Fitting a nanobody to ferredoxin

This site on ferredoxin posed a problem of mixed chemistry. Cysteine, isoleucine, valine and proline offered nonpolar surface, but lysines and a glutamate lay among them, and covering a charge costs it some of its water. All structures and binding outcomes here came from computation, not measurement.

Target: MEKGAIIKHDIKNAAPTGSWRNYAPNVDSEKCIGCSTCVKYCPDACIILKNREDGKPTKLADIDLEFCKGCGVCAQVCPVKAIKMV

Starting nanobody: QVQLVESGGGLVQAGGSLRLSCAASGSIEHILFEGWYRQAPGKERELVAAILIEDGPTYYADSVKGRFTISRDNAKNTVYLQMNSLKPEDTAVYYCAAFDEYYLRTYWGQGTQVTVSS

Computed backbone of the complex, before any changes:
């Protein structure tokens, strides 16, 4: 087994690309309707739809911030304004 | 171009029911979801209910869950909002909306007034 976990922590502490962005996307689970617009338009392909744990029948956008470069397209295209750059 | 025509609004006493209809026509092949928004005087327009077109699930705002039901007649390209147990705070102009995923554009109806008297 490589030092993947240790190397991963060191890489993150050594300023991975995500840590340099001004803002990161945040999904409001109460507003998201699971329409997949953000998934289709993300240039980093870092968004998936996941099953919710709150019992609602819609899916929920799940953004992998490890690969997100912070471009803000997801917030711009969301038709219900469920994504804010924070 | 998408045209949305709402109907069914009106004045109703608290505890009553209304059914809103929205007929869609035009270039509807890229509509991802349809929904109902409402706007009370001095308030921002808020999403009340939505339905994803590909036999998808429905969404409801917490303030209307259990009282309002959205449904769609695919043959008529018409979406309905059944509003039961109406309260004075439901008073608003209700707007039908359709979101085009290709042009990233929301089309709006002209709105229909719903007034709930106490």
């Amino acid at each position: 087994m490589e030092k993947g976990a240790i190397i991963k922590h060191d890489i993150k502490n050594a300023a991975p690309t995500g840590s340099w962005r001004n803002y990161a996307p945040n999904v409001d689970s109460e507003k998201c309707i699971g329409c997949s617009t953000c998934v289709k338009y993300c240039p980093d392909a870092c968004i998936i739809l996941k099953n919710r744990e709150d019992g609602k029948p819609t899916k929920l956008a799940d953004i992998d911030l490890e690969f997100c470069k912070g471009c803000g397209v997801c917030a711009q295209v969301c038709p219900v304004k469920a994504i804010k750059m924070v | 171009q998408v045209q949305l025509v709402e109907s069914g609004g009106g004045l109703v006493q608290a505890g009553g029911s209304l059914r809103l209809s929205c007929a869609a026509s035009g270039s509807i092949e890229h509509i991802l979801f349809e929904g109902w928004y409402r706007q009370a005087p001095g308030k921002e327009r808020e999403l009340v209910a939505a339905i994803l077109i590909e036999d998808g699930p429905t969404y409801y705002a917490d303030s209307v869950k259990g009282r309002f039901t959205i449904s769609r007649d695919n043959a008529k390209n018409t979406v309905y909002l059944q509003m039961n147990s109406l309260k004075p705070e439901d008073t608003a102009v209700y707007y039908c909306a359709a979101f085009d995923e290709y042009y990233l554009r929301t089309y709006w109806g002209q709105g229909t007034q719903v007034t709930v008297s106490s």

Numbering runs sequentially along each chain, without an antibody scheme. Each mutant was compared with the parent, the best design up to that point.

The first mutant, L to D at position 32 with Y to N at position 102, was predicted to be very harmful. In the parent, CDR1's L32 rested on target C35, while CDR3's Y102 only grazed target Y41. The mutant had no reliable placement, but a carboxylate plausibly suited the nonpolar cysteine poorly.

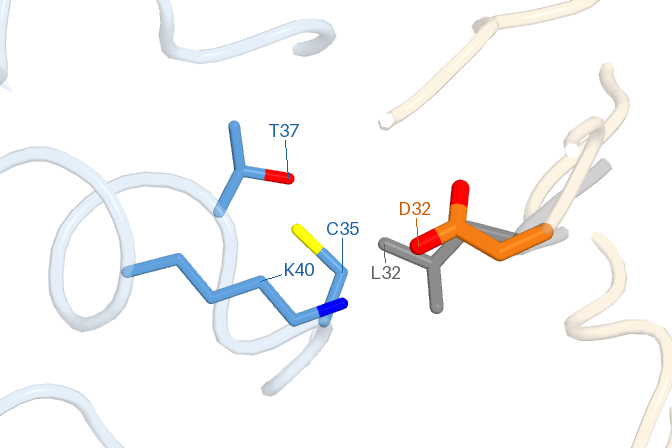
Binder L to D at position 32 near target C35, T37 and K40, with the old side chain gray, the new one orange and target residues blue. Throughout, dashed lines are the polar contacts of just the one model drawn; some don't hold up in repeat predictions, and the text doesn't count them.

F to L at position 33 with Y to L at position 59 was computed to be unfavorable. In CDR1, the smaller L33 kept target I33 and P79 but lost C35. In CDR2, L59 touched target K31 and I33 but lacked the tyrosine's hydrogen bond to the backbone of target E30. Either mutation could have been responsible.

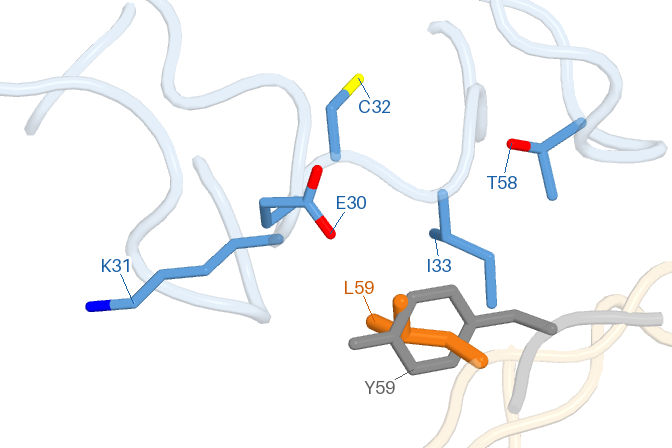
Binder Y to L at position 59, with target E30, K31 and I33.

Pairing Y to E at position 59 with F to Y at position 99 was predicted to diminish binding sharply. No dependable pose emerged. The glutamate may have been repelled by target E30, and CDR3's F99, which had lain against target T37 and P79, gained a hydroxyl that perhaps lacked a partner.

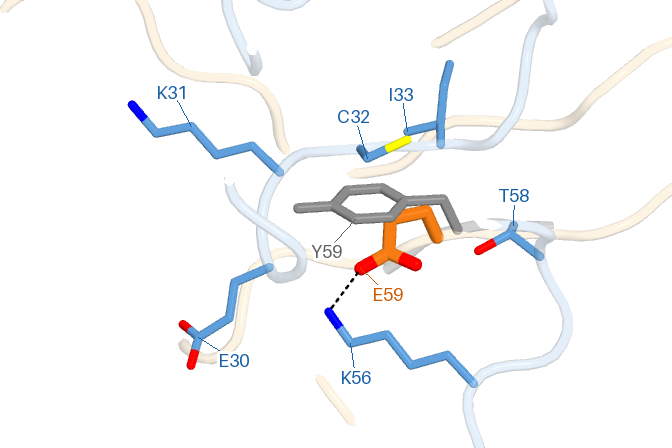
Binder Y to E at position 59, with target E30, K31 and I33.

P to L at position 57 plus F to L at position 99 was computed to be highly unfavorable. The CDR2 proline had nestled against the target's own P57 and T58. Leucine might have crowded that spot or covered less of target P79 than F99 had, though the pose was too uncertain to tell.

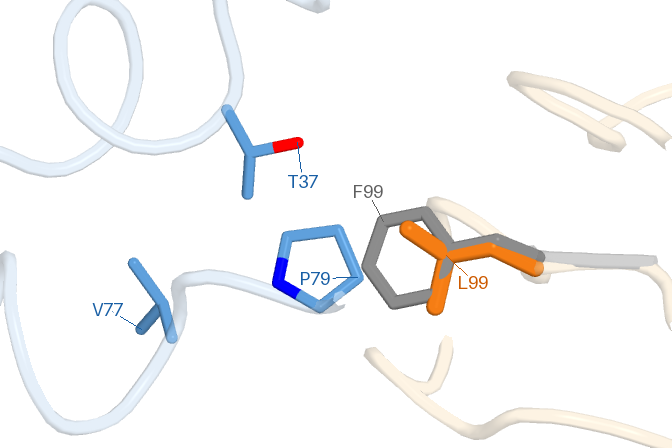
Binder F to L at position 99, overlaid on the parent's pose by target T37, V77 and P79.

A large loss of binding was predicted for L to T at position 32 with L to N at position 52. Both leucines, from CDR1 and CDR2, had leaned on target C35. Their polar replacements probably covered it poorly, and the complex could not be modelled reliably.

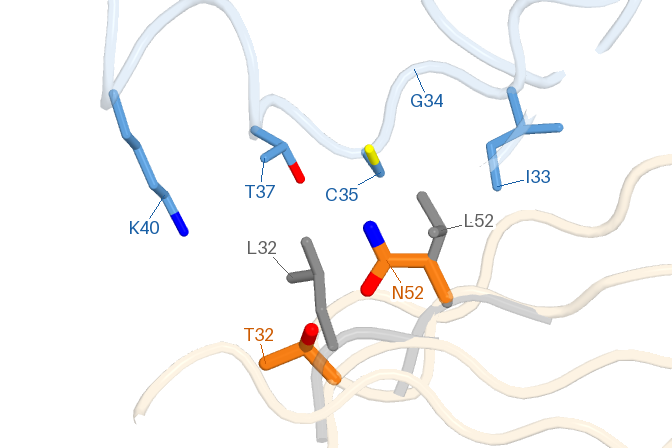
Binder L to T at position 32 and L to N at position 52, overlaid near target I33 and C35.

L to Y at position 32 and L to W at position 104 were together predicted to be severely harmful. The parent's L32 met target C35, and CDR3's L104 met target Y41 and V77. Large rings may not have fitted these spaces, although no clear pose was available to show it.

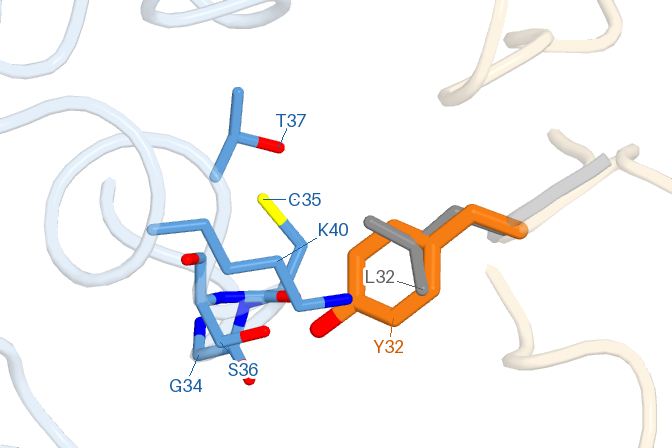
Binder L to Y at position 32, overlaid near target C35, S36 and K40.

T to P at position 58 with R to P at position 105 was computed to be strongly unfavorable. Binder T58 in CDR2 had only brushed target P57 and T58, and R105 in CDR3 had no consistent partner. Contacts did not explain the unresolved pose; proline's rigid backbone may have distorted the loops.

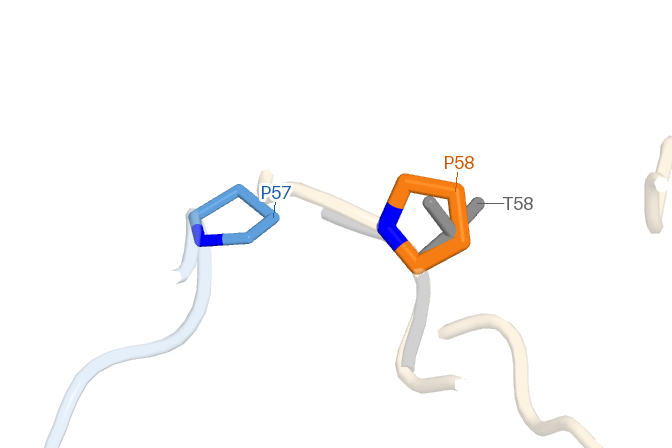
Binder T to P at position 58, overlaid near target P57.

Y to W at position 59 with F to N at position 99 was predicted to diminish binding greatly, leaving no trustworthy pose. Tryptophan added bulk where tyrosine had met target E30 and I33. Asparagine, small and polar, seemed a poor substitute for the ring against target T37 and P79.

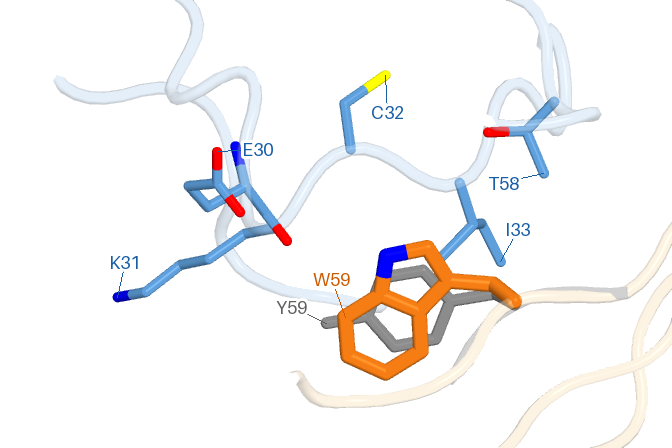
Binder Y to W at position 59, overlaid near target E30 and I33.

Combining T to V at position 58 with E to M at position 101 was predicted to be very harmful. Binder T58 had been peripheral, while CDR3's E101 formed a salt bridge with target K40 and a backbone hydrogen bond to target Y41. Methionine could not pair charges, but with placement uncertain, the cause stayed open.

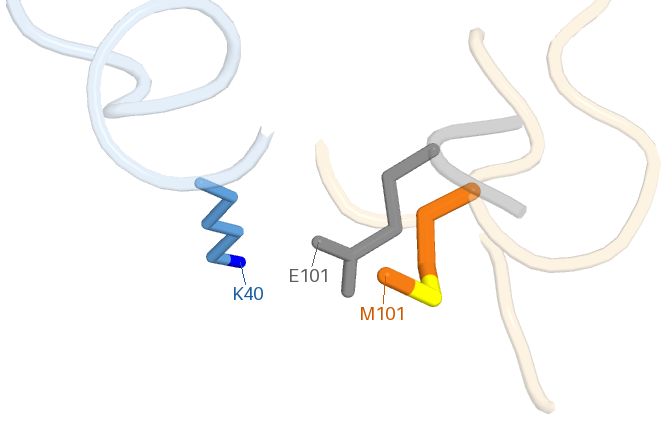
Binder E to M at position 101, overlaid near target K40.

F to Y at position 33 with F to L at position 99 was computed to be deeply unfavorable. Both phenylalanines had touched target P79, with F33 also covering target I33 and C35. Adding a hydroxyl to one and shrinking the other may have spoiled this shared patch, and no convincing pose remained.

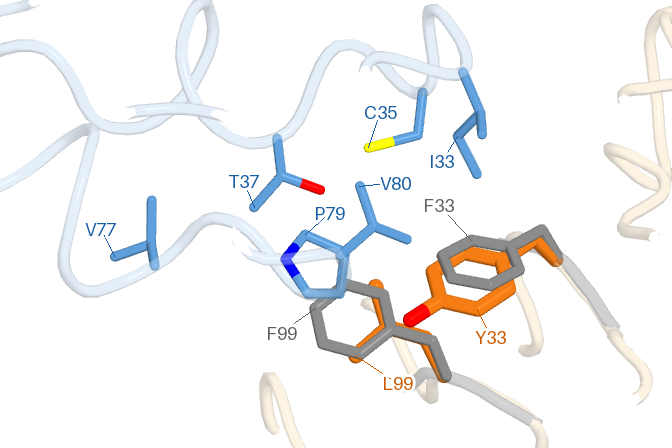
Binder F to Y at position 33 and F to L at position 99, overlaid near target I33, T37 and P79.

A to R at position 50 plus Y to R at position 102 was predicted to diminish binding heavily. CDR2's A50 had skimmed target I33, as Y102 had target Y41. The model could not settle on a pose, possibly because a long, charged arginine had no room beside the isoleucine.

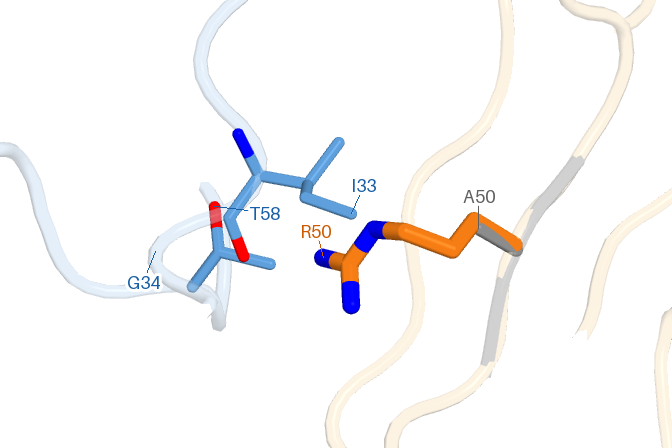
Binder A to R at position 50, overlaid near target I33 and G34.

Y to S at position 102 with L to T at position 104 was predicted to be highly harmful. Both CDR3 side chains became smaller, and threonine presumably offered less to target Y41 and V77 than L104 had. The new contacts could not be determined.

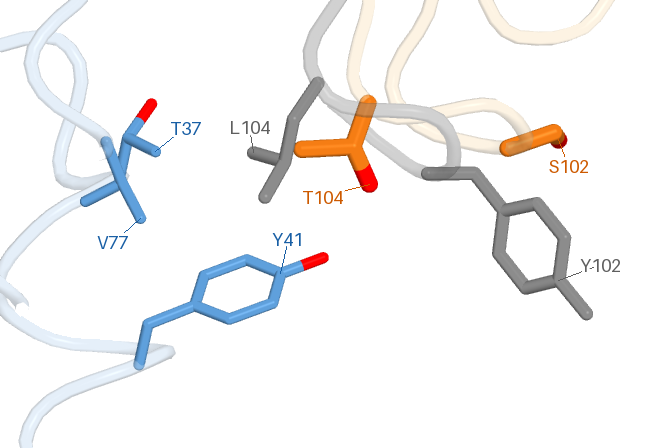
Binder Y to S at position 102 and L to T at position 104, overlaid near target Y41 and V77.

L to P at position 32 with F to E at position 33 was computed to be very unfavorable. This replaced CDR1's nonpolar cover over target I33, C35 and P79 with a backbone constraint and a charge. Either might account for the lack of a credible pose.

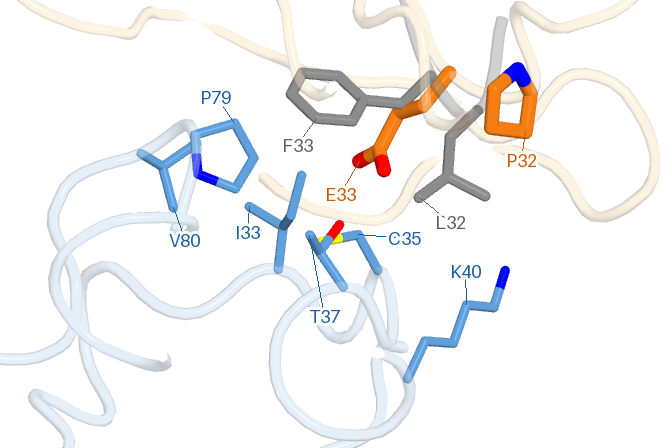
Binder L to P at position 32 and F to E at position 33, overlaid near target I33, C35 and P79.

I to T at position 28 with P to A at position 57 was predicted to boost binding, and this mutant became the parent. CDR1's position 28 had no lasting target contact before or after. Binder A57 kept target T58 but let go of target P57. The contacts did not explain the gain, though alanine may have relaxed CDR2.

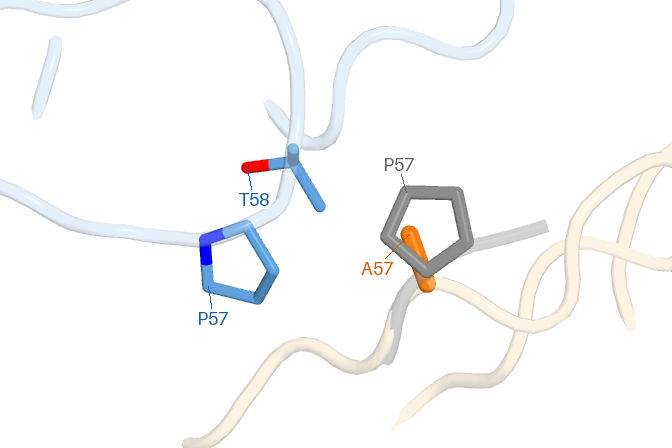
Binder P to A at position 57, with target P57 and T58.

F to Y at position 33 with A to S at position 57 was predicted to be severely harmful. Each added a hydroxyl, one at the contact with target I33, C35 and P79, the other beside target T58. Burying these groups may have been costly, but the pose was unreliable.

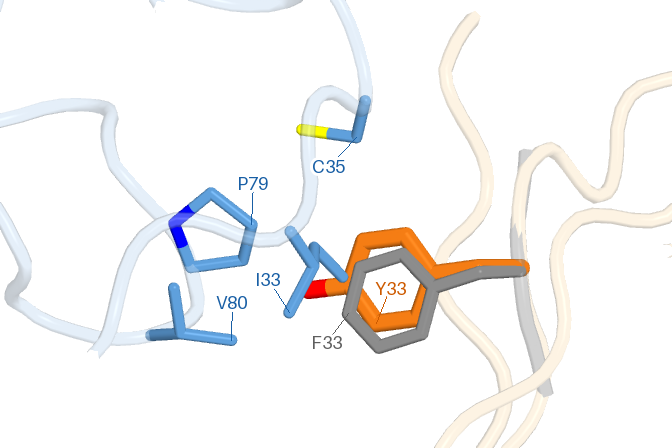
Binder F to Y at position 33, overlaid near target I33, C35 and P79.

F to L at position 33 with T to L at position 58 was computed to be strongly unfavorable. Again L33 reached target I33 and P79 but missed C35, suggesting that the ring's reach mattered. Binder L58 stayed as peripheral as the threonine, while neighboring A57 lost its contact with target T58.

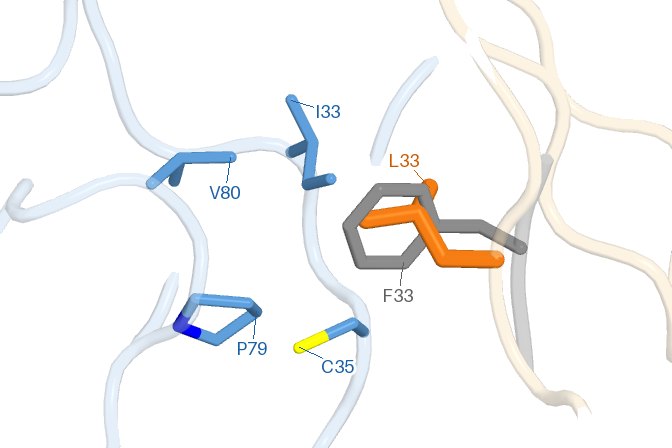
Binder F to L at position 33, with target I33, C35 and P79.

Y to H at position 59 with E to H at position 101 was predicted to be helpful, and both were carried into the new parent. H59 stayed on target I33 without the hydrogen bond to target E30. H101 gave up the salt bridge but still lay against target K40 and kept its backbone bond to target Y41. Binder L32 now reached K40 too. Better packing may have outweighed the lost polar bonds, though neither histidine was tested alone.

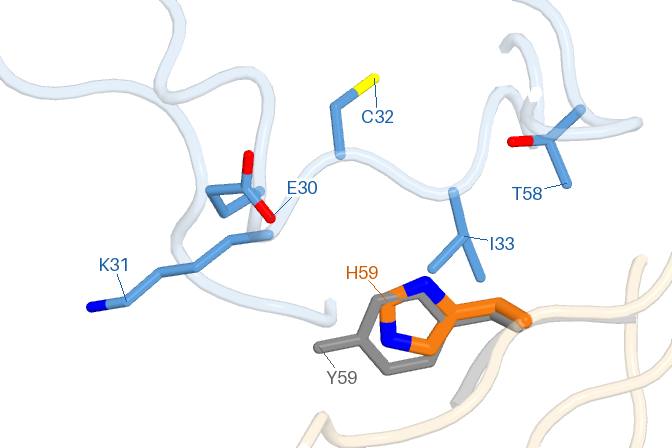
Binder Y to H at position 59, with target E30, K31 and I33.

L to Y at position 32 with H to N at position 101 was predicted to diminish binding steeply. Where leucine had pressed on target C35 and K40, Y32 only skimmed target C35 and S36. N101 kept the backbone bond to target Y41 but left K40, and binder F33 slipped off C35. Uncovering the cysteine and lysine was a likely cause.

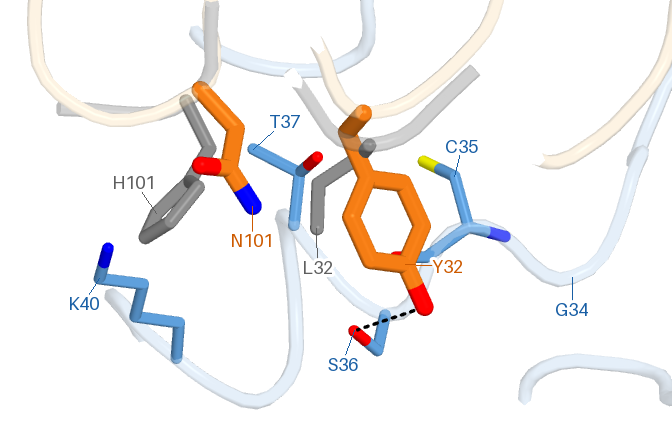
Binder L to Y at position 32 and H to N at position 101, with target C35, S36 and K40.

The best design overall carried T28, A57, H59 and H101. It was predicted to bind far better than the starting nanobody, with a confidently modelled interface.

Final nanobody: QVQLVESGGGLVQAGGSLRLSCAASGSTEHILFEGWYRQAPGKERELVAAILIEDGATHYADSVKGRFTISRDNAKNTVYLQMNSLKPEDTAVYYCAAFDHYYLRTYWGQGTQVTVSS

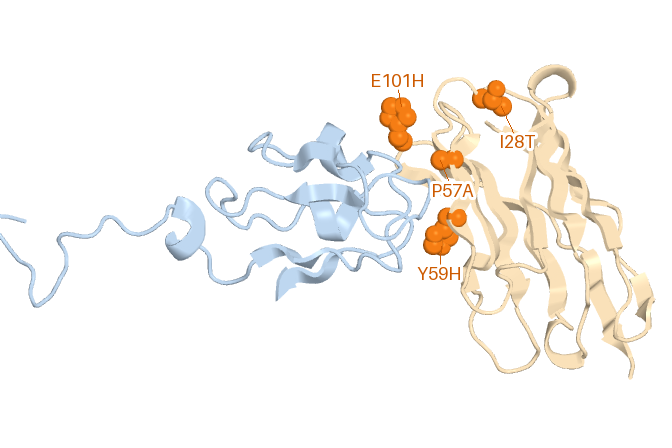
The final complex, with the target pale blue, the binder pale orange and side chains that differ from the start as orange spheres.

Since mutations came in pairs, individual preferences remained inferences. The predictions favored nonpolar cover for target I33, C35 and P79, supplied by binder L32, F33, L52 and F99, with L104 against target Y41 and V77. They favored the compact leucines and the phenylalanine rings as they were: every mutant that altered one fared worse.

Around that core, the predictions favored a small alanine at binder position 57 beside target P57 and T58, and histidines at 59 and 101 against target I33 and K40. Backbone hydrogen bonds from binder 101 and 102 held target Y41, while the starting salt bridge and the bond to target E30 appeared dispensable. They argued against charges, hydroxyls or extra bulk in the nonpolar core, against new prolines in the loops, and against any mutation that pulled the binder away from target C35.